# Side-chain swaps in a nanobody designed against endonuclease V

The starting design was a 116-residue nanobody (VHH) modelled against bacterial endonuclease V, a DNA repair enzyme. All structures and effects on binding came from prediction, not measurement.

Target sequence: MNLLKEKILAIDVHYKESYAKTVGVLFHWDSESPIDIKSVNISEVKEYIPGQFYKRELPCILKLLEQIDVKTLDIIIVDGHVYINNERELGLGGHLYESLRGTIPIIGVAKKSFYNTEKVTQPLYRGKSKNPLFISSIGINTAIAMKKVEQMKGKYRIPDILKILDTKTKEN

Starting nanobody: EVQLVESGGGLVQAGGSLRLSCAASGSLSIYFRAGWYRQAPGKQRVVVASIRKHGHTAYSNSVKGRFTISRDNAKNTVYLQMNSLKPEDTAVYYCWLRKVGEPPYWGQGTQVTVSS

Predicted complex (target, then binder):
């Protein structure tokens, strides 16, 4: 047991015809593969509402977290934004942070940006990709969060651990 | 740069107790995790206890039930209460603090010697 290493959980949700599959991967920053993988299927998924997408995804994430001793985590990574505009209106990551009563820092790693977010996100270019990831955070300095994501293993835009997560959420 | 000063070490007989203190030169509240590691002569450093900003503690198997870590934000101090000490606990004990995503800051250490 290495009590000094940070323990990170990355979570993603994939919506299927009759359920949402939510997957979490546990890892350390220097990991090439997950330490552990958890999943849950949720059969009563709320409808998508533009501008309020967290209302669909957050309950799925919270259900997965019931399987995990969240007090042992140092960081949670979500596929989405912490804030949805420069006025710091909360996105998925911000609402998750509040649901956990601010006890665990959140990093948002999003593939697309919203308008008017340049003060609350930082673009991160990895590999040879011309399309950045958009990094936001709460509970951790965003420049530090961006550097940690930049240094994750992998040759491409998406770090290897996050690609494994994406693949696992899409599996049947 | 935070400075960390450990105190409370010394010589104690097996079965005895010691309380280590780690005074921080700045606000403890900005550090998400704090803890203690120890290093016995000729051995690698081993982290023995950690405490998160919000109170969650973790211990190595070798000290569970005997050691208790705590923090006092008003005094900017981290403590390690060590009970039922064994000769195997003999080491230099170092405190550490870290911010999320950053490497830890380390103290200079305090010697604990447990005689049989």
């Amino acid at each position: 047991m290495n009590l000094l290493k940070e323990k990170i959980l990355a979570i993603d949700v994939h919506y299927k015809e009759s359920y949402a599959k939510t997957v979490g991967v546990l890892f350390h920053w220097d990991s090439e593969s997950p330490i552990d993988i958890k999943s849950v299927n949720i059969s009563e998924v709320k409808e998508y509402i533009p501008g309020q997408f967290y209302k669909r995804e957050l309950p799925c994430i919270l259900k997965l977290l019931e399987q995990i001793d969240v007090k042992t985590l140092d960081i949670i990574i979500v596929d989405g934004h912490v804030y949805i505009n420069n006025e710091r209106e909360l996105g998925l990551g911000g609402h998750l942070y509040e649901s956990l009563r601010g006890t665990i820092p959140i990093i948002g790693v999003a593939k697309k940006s919203f308008y008017n977010t340049e003060k609350v996100t930082q673009p991160l270019y990895r590999g040879k990709s011309k399309n950045p990831l958009f990094i936001s955070s709460i509970g951790i300095n965003t420049a530090i969060a961006m550097k940690k994501v930049e240094q994750m293993k992998g040759k491409y835009r998406i770090p290897d651990i996050l690609k494994i997560l994406d693949t696992k959420t899409k599996e049947n | 740069e935070v400075q960390l000063v450990e105190s409370g070490g010394g010589l104690v007989q097996a079965g005895g107790s010691l309380r280590l203190s780690c005074a921080a030169s700045g606000s403890l509240s900005i550090y998400f995790r704090a803890g203690w590691y120890r290093q016995a002569p000729g051995k690698q450093r081993v982290v023995v206890a950690s405490i998160r900003k919000h109170g969650h503690t973790a211990y190595s198997n070798s000290v569970k039930g005997r050691f208790t870590i705590s923090r006092d934000n008003a005094k900017n101090t981290v403590y390690l209460q060590m009970n039922s000490l064994k000769p195997e606990d003999t080491a230099v004990y170092y405190c550490w603090l870290r911010k999320v995503g950053e490497p830890p800051y380390w103290g200079q250490g305090t010697q604990v010697t447990v005689s049989s």

Numbering is sequential along each chain and follows no antibody scheme. The nanobody's CDR1 and CDR2 lay over the target's K71–D74 and T103–P105 stretches, with binder R33 and R52 both forming salt bridges to D74. CDR3 ran along target L4 and E6 and reached I75, P105, I140 and I144, while framework V47 rested on target L3. Each candidate was made from, and compared with, the best design so far.

## H56E, W96F and R98I

With H56E in CDR2 and W96F and R98I in CDR3, predicted binding was much weaker. Binder H56 had rested on target K71 and T72, W96 had covered L4, and R98 had hydrogen-bonded to the L4 backbone, which an isoleucine side chain cannot do. No reliable pose emerged, and the three effects could not be separated.

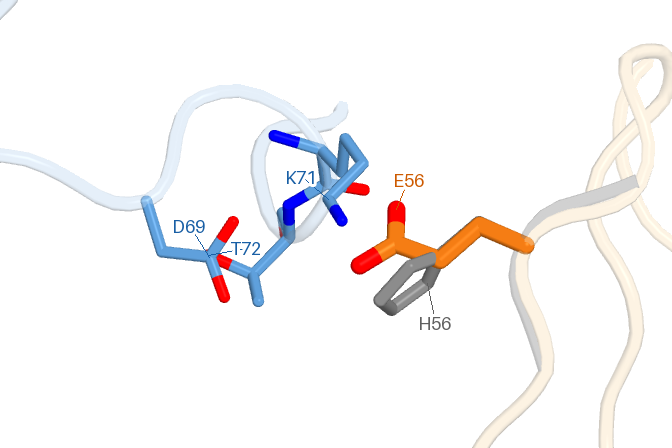
H56E laid onto the earlier pose near target D69, K71 and T72, with the old side chain gray, the new one orange and target residues blue. The close-ups each come from a single predicted structure, whose polar contacts are dashed; some don't hold up in repeat predictions, and the text doesn't count them.

## H54N

The CDR2 swap H54N made the modelled interaction weaker. Histidine had lain against target T103, whereas asparagine hydrogen-bonded to the backbone of K71. The new bond apparently did not repay the lost ring contact.

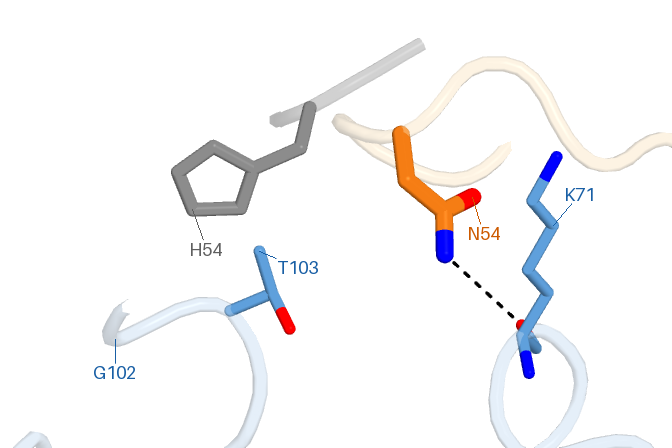
H54N beside target K71, G102 and T103.

## H56D, K99N and G101E

The candidate combining H56D with the CDR3 swaps K99N and G101E was far less likely to bind, by the model, and could not be placed reliably. Binder H56 had contacted target K71 and T72, K99 had only grazed E6, and G101 had made a backbone hydrogen bond to E6. A glutamate beside E6 may have been repelled, though no swap was isolated.

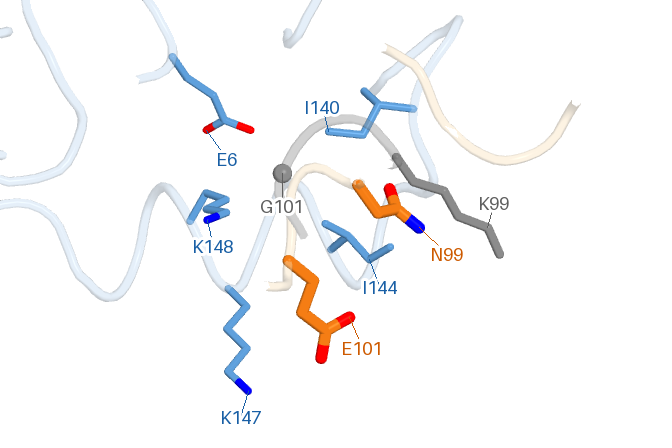
G101E and K99N with target E6, I140, I144, K147 and K148.

## R52M

Predicted binding was essentially unchanged by R52M in CDR2. Methionine stayed against target T72 but gave up arginine's hydrogen bond to that backbone and its salt bridge to D74, while binder H54 gained contact with K71. A positive charge therefore seemed dispensable here.

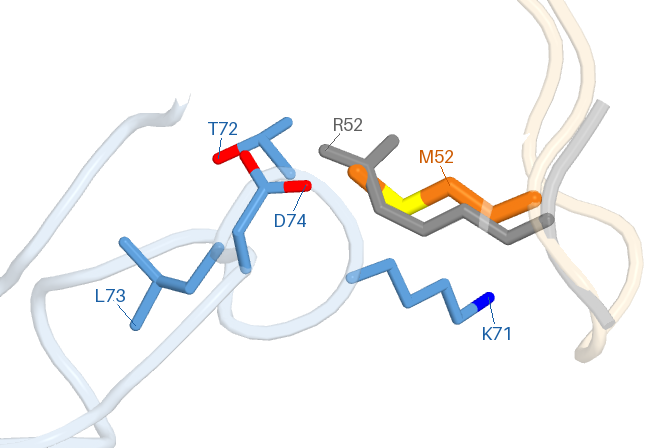
R52M beside target K71, T72, L73 and D74.

## F32R, R52F and H54Y

F32R in CDR1, together with R52F and H54Y, gave a design expected to be a stronger binder. Binder F32 had leaned on target D74 and P105; arginine instead formed a salt bridge with D74 and hydrogen bonds to the L73 and T103 backbones. F52 traded arginine's polar bonds for ring contact with T72 and D74, and Y54 kept a ring on T103. In effect, one of the charges facing D74 had moved from position 52 to 32. All three swaps were carried forward.

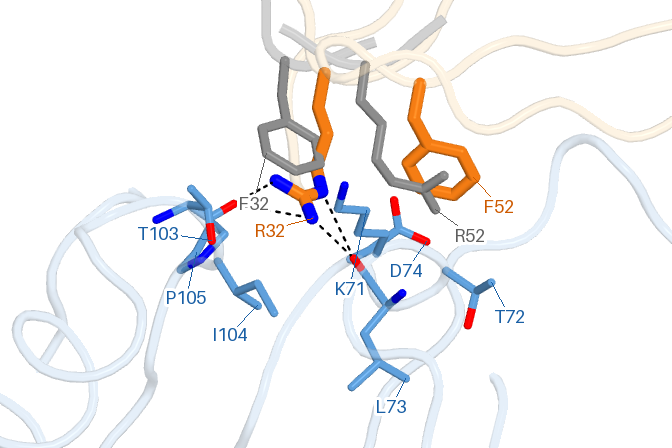
F32R and R52F with target K71–D74 and T103–P105.

## R32F

Reverting R32F alone left predicted binding weaker. Phenylalanine returned to target D74 and P105, without the salt bridge or either backbone bond. This isolated a contribution from binder R32, probably because its guanidinium group can serve a carboxylate and backbone carbonyls at once.

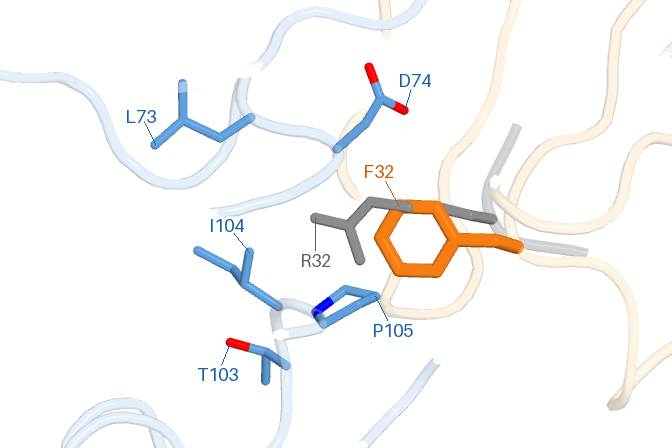
R32F beside target L73, D74 and T103–P105.

## R98V

With R98V, the modelled interaction became much weaker. Arginine had hydrogen-bonded to the backbone of target L4 and lain along E6, but valine made no lasting contact. Its short, nonpolar side chain presumably could neither span the gap nor replace the bond.

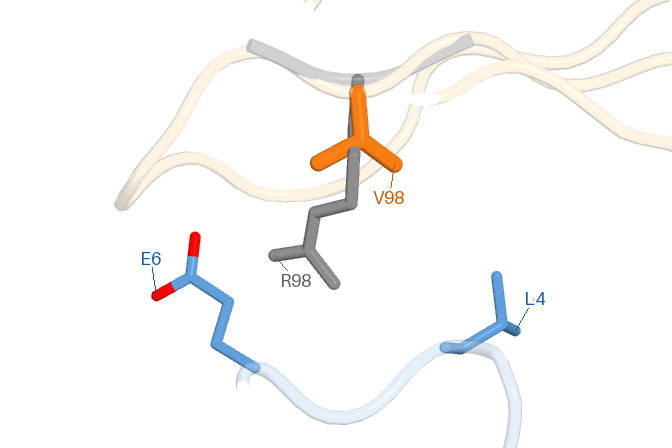
R98V near target L4 and E6.

## S50G and G101R

Pairing S50G in CDR2 with G101R produced a candidate expected to be a far weaker binder, with no dependable pose. Binder S50 had only brushed target L3, while the G101 backbone had bonded to E6. Offering acidic E6 a positive charge did not help in this combination, possibly because arginine was too bulky.

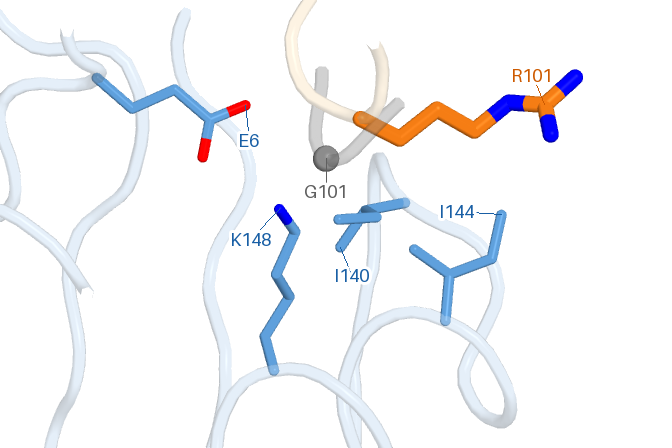
G101R with target E6, I140, I144 and K148.

## W96L

The W96L candidate was about as likely to bind, by the model, as the best design so far. Leucine contacted target L3, whereas tryptophan had covered L4. Binder R33 and S50 gained contact with L3 and A58 with M1, while V47 lost L4 and H56 lost T72. This hydrophobic patch seemed able to resettle around a smaller nonpolar residue. W96 was retained.

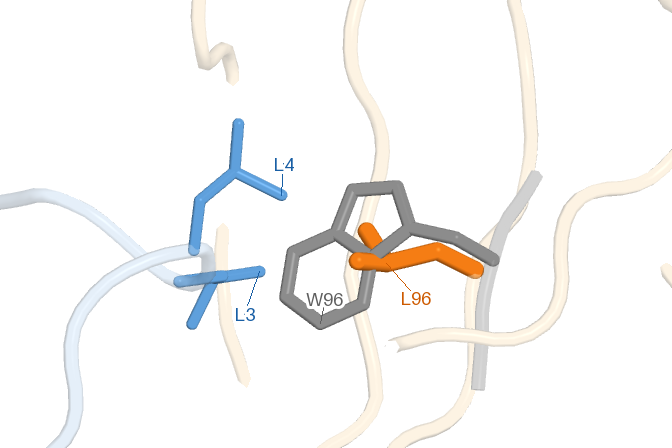
W96L beside target L3 and L4.

## R98P

R98P made predicted binding much weaker and left the pose uncertain. Like valine, proline lacks the reach and the hydrogen-bond donors that arginine brought to target L4 and E6. It may also have strained the CDR3 backbone.

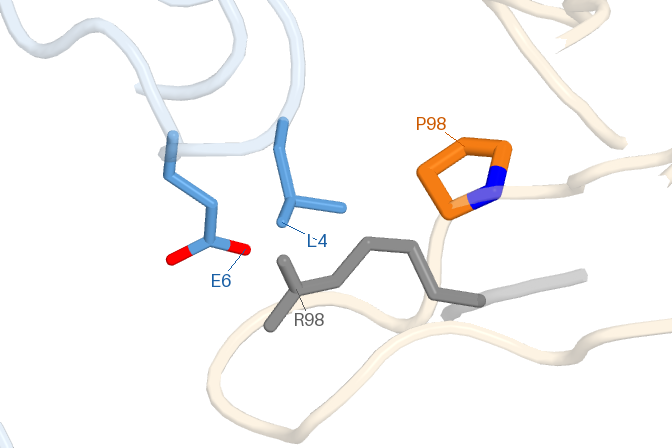
R98P near target L4 and E6.

## K99R

The modelled interaction held roughly steady with K99R. Both basic side chains merely grazed target E6, consistent with a peripheral position, and the loss of binder V47's contact with L4 had no evident cost. K99 stayed.

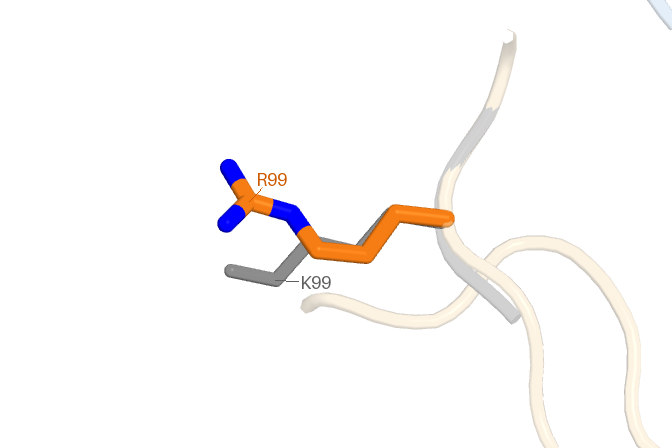
K99R, with no target residue close enough to be drawn.

## G101Q

G101Q alone made the nanobody far less likely to bind, by the model. Glycine's backbone had bonded to target E6, and with glutamine no trustworthy pose was found. Because glutamine is neutral, the likelier cause was lack of room or a loop shape that requires glycine. Either would also fit the earlier glutamate and arginine variants.

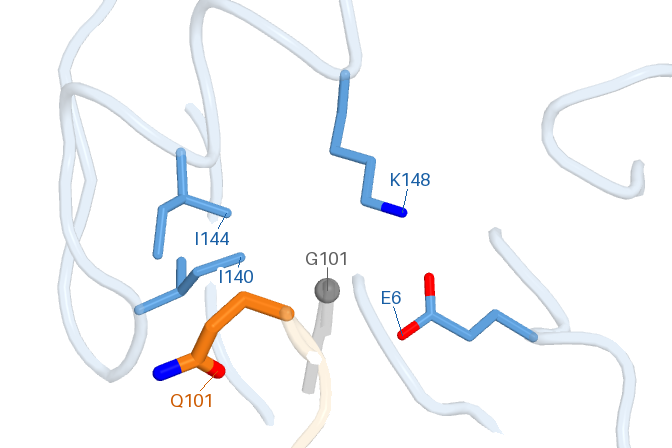
G101Q with target E6, I140, I144 and K148.

## S50M and V100M

Predicted binding was much weaker with S50M and V100M, and the nanobody had no well-defined placement. Binder V100 had nestled among target I75, P105 and I140, while S50 sat at the edge of L3. A longer methionine could have crowded either site.

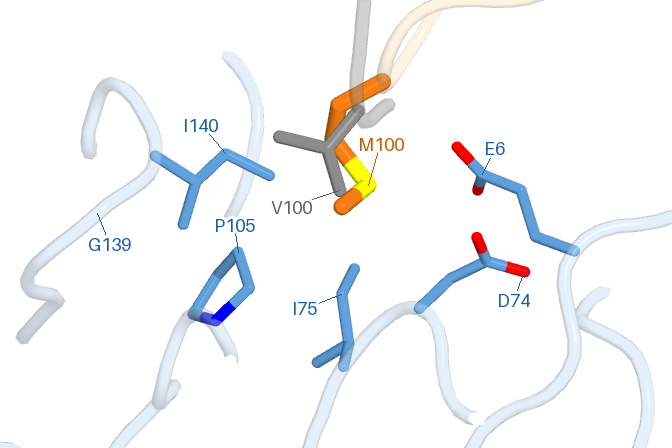
V100M with target E6, D74, I75, P105, G139 and I140.

## S50R, K99R and G101D

The combination of S50R, K99R and G101D was expected to be a much weaker binder and yielded no reliable pose. K99R had been neutral alone, which pointed to the other two swaps. Aspartate replaced the glycine bonded to target E6, and arginine added bulk beside L3.

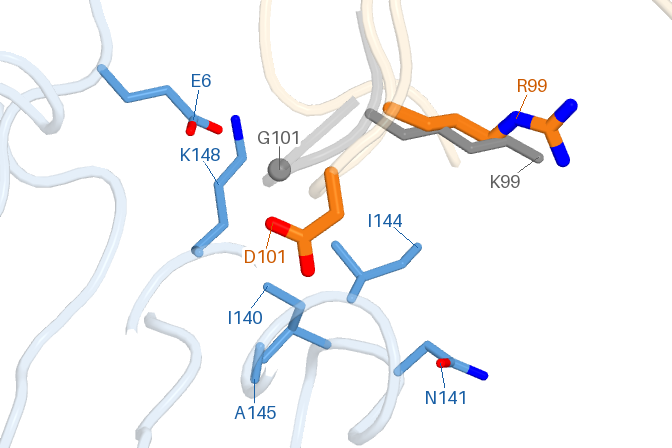
G101D and K99R laid onto the earlier pose, with target E6, I140, N141, I144, A145 and K148.

## F52W and T57A

With F52W and T57A in CDR2, the modelled interaction grew stronger. Phenylalanine had simply rested on target T72 and D74; tryptophan, whose ring carries an NH donor, kept the T72 contact and added hydrogen bonds to the T72 backbone and D74. Binder R33 gained packing against D74, and H56 lost T72. Position 57 made no persistent contact in either form, so W52 was the more plausible cause, though it was not tested alone. Both swaps were kept.

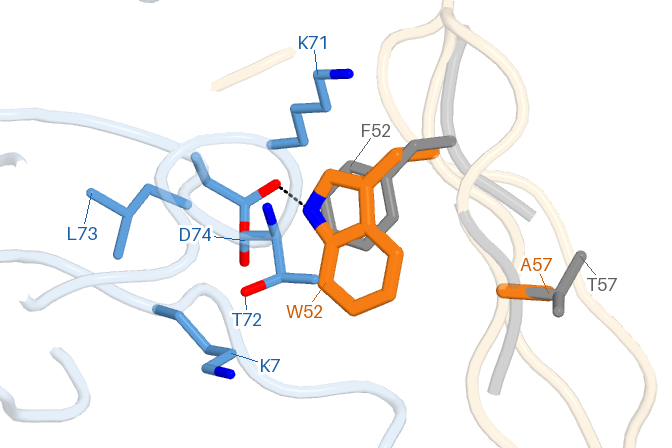
F52W and T57A with target K7 and K71–D74.

## Y54N

The Y54N candidate was less likely to bind, by the model. As with H54N, asparagine exchanged contact with target T103 for a hydrogen bond to the K71 backbone. The repeated result suggested that an aromatic ring suits this position better than a small amide.

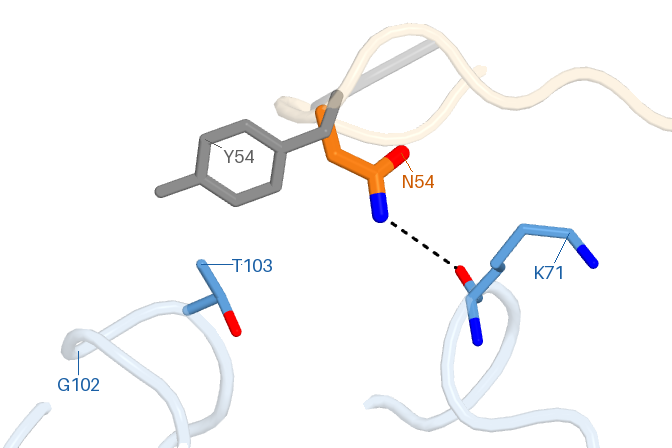
Y54N beside target K71, G102 and T103.

## A58E

Predicted binding was stronger after A58E in CDR2. Alanine had only skimmed target L3, whereas glutamate formed a salt bridge with K7. Binder R32 also gained a hydrogen bond to the V70 backbone and contact with I104, and W52 bonded to the L73 backbone, while H56 lost K71. The new charge pair may have seated the neighbouring loops more snugly. E58 was kept.

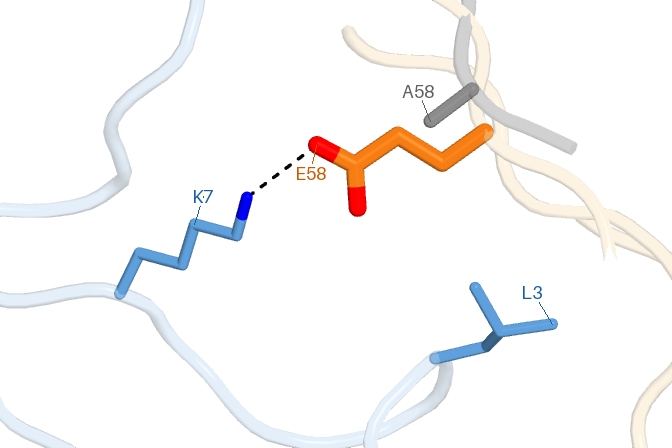
A58E with target L3 and K7.

## The resulting design

The best design overall differed from the start by F32R, R52W, H54Y, T57A and A58E. It was expected to be a much stronger binder, and its interface was modelled with confidence.

Final nanobody: EVQLVESGGGLVQAGGSLRLSCAASGSLSIYRRAGWYRQAPGKQRVVVASIWKYGHAEYSNSVKGRFTISRDNAKNTVYLQMNSLKPEDTAVYYCWLRKVGEPPYWGQGTQVTVSS

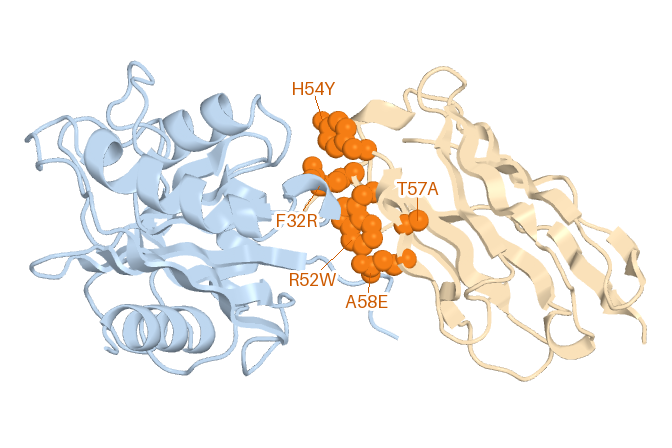
The whole final complex, with the target pale blue, the binder pale orange and the side chains that differ from the start as orange spheres.

## What the predictions favor

The predictions favor surrounding target D74 and its nearby backbone with hydrogen-bond donors. Binder R32 and R33 supplied the salt bridges, while position 52 needed no charge and did best with tryptophan, introduced alongside A57. An aromatic residue was preferred at binder position 54, over target T103, and glutamate at 58, opposite K7.

In CDR3, the predictions favor long, polar R98 against target L4 and E6, and glycine at 101. Compact V100 occupied the hydrophobic site formed by I75, P105 and I140, although its replacement was never isolated. Position 96 accepted tryptophan or leucine, and 99 accepted lysine or arginine.

The changes to avoid, by the model, are any of the tested side chains at 101, valine or proline at 98, asparagine at 54 and phenylalanine at 32. Replacing S50 or making position 56 acidic also accompanied much weaker predicted binding, but only in combination with other swaps.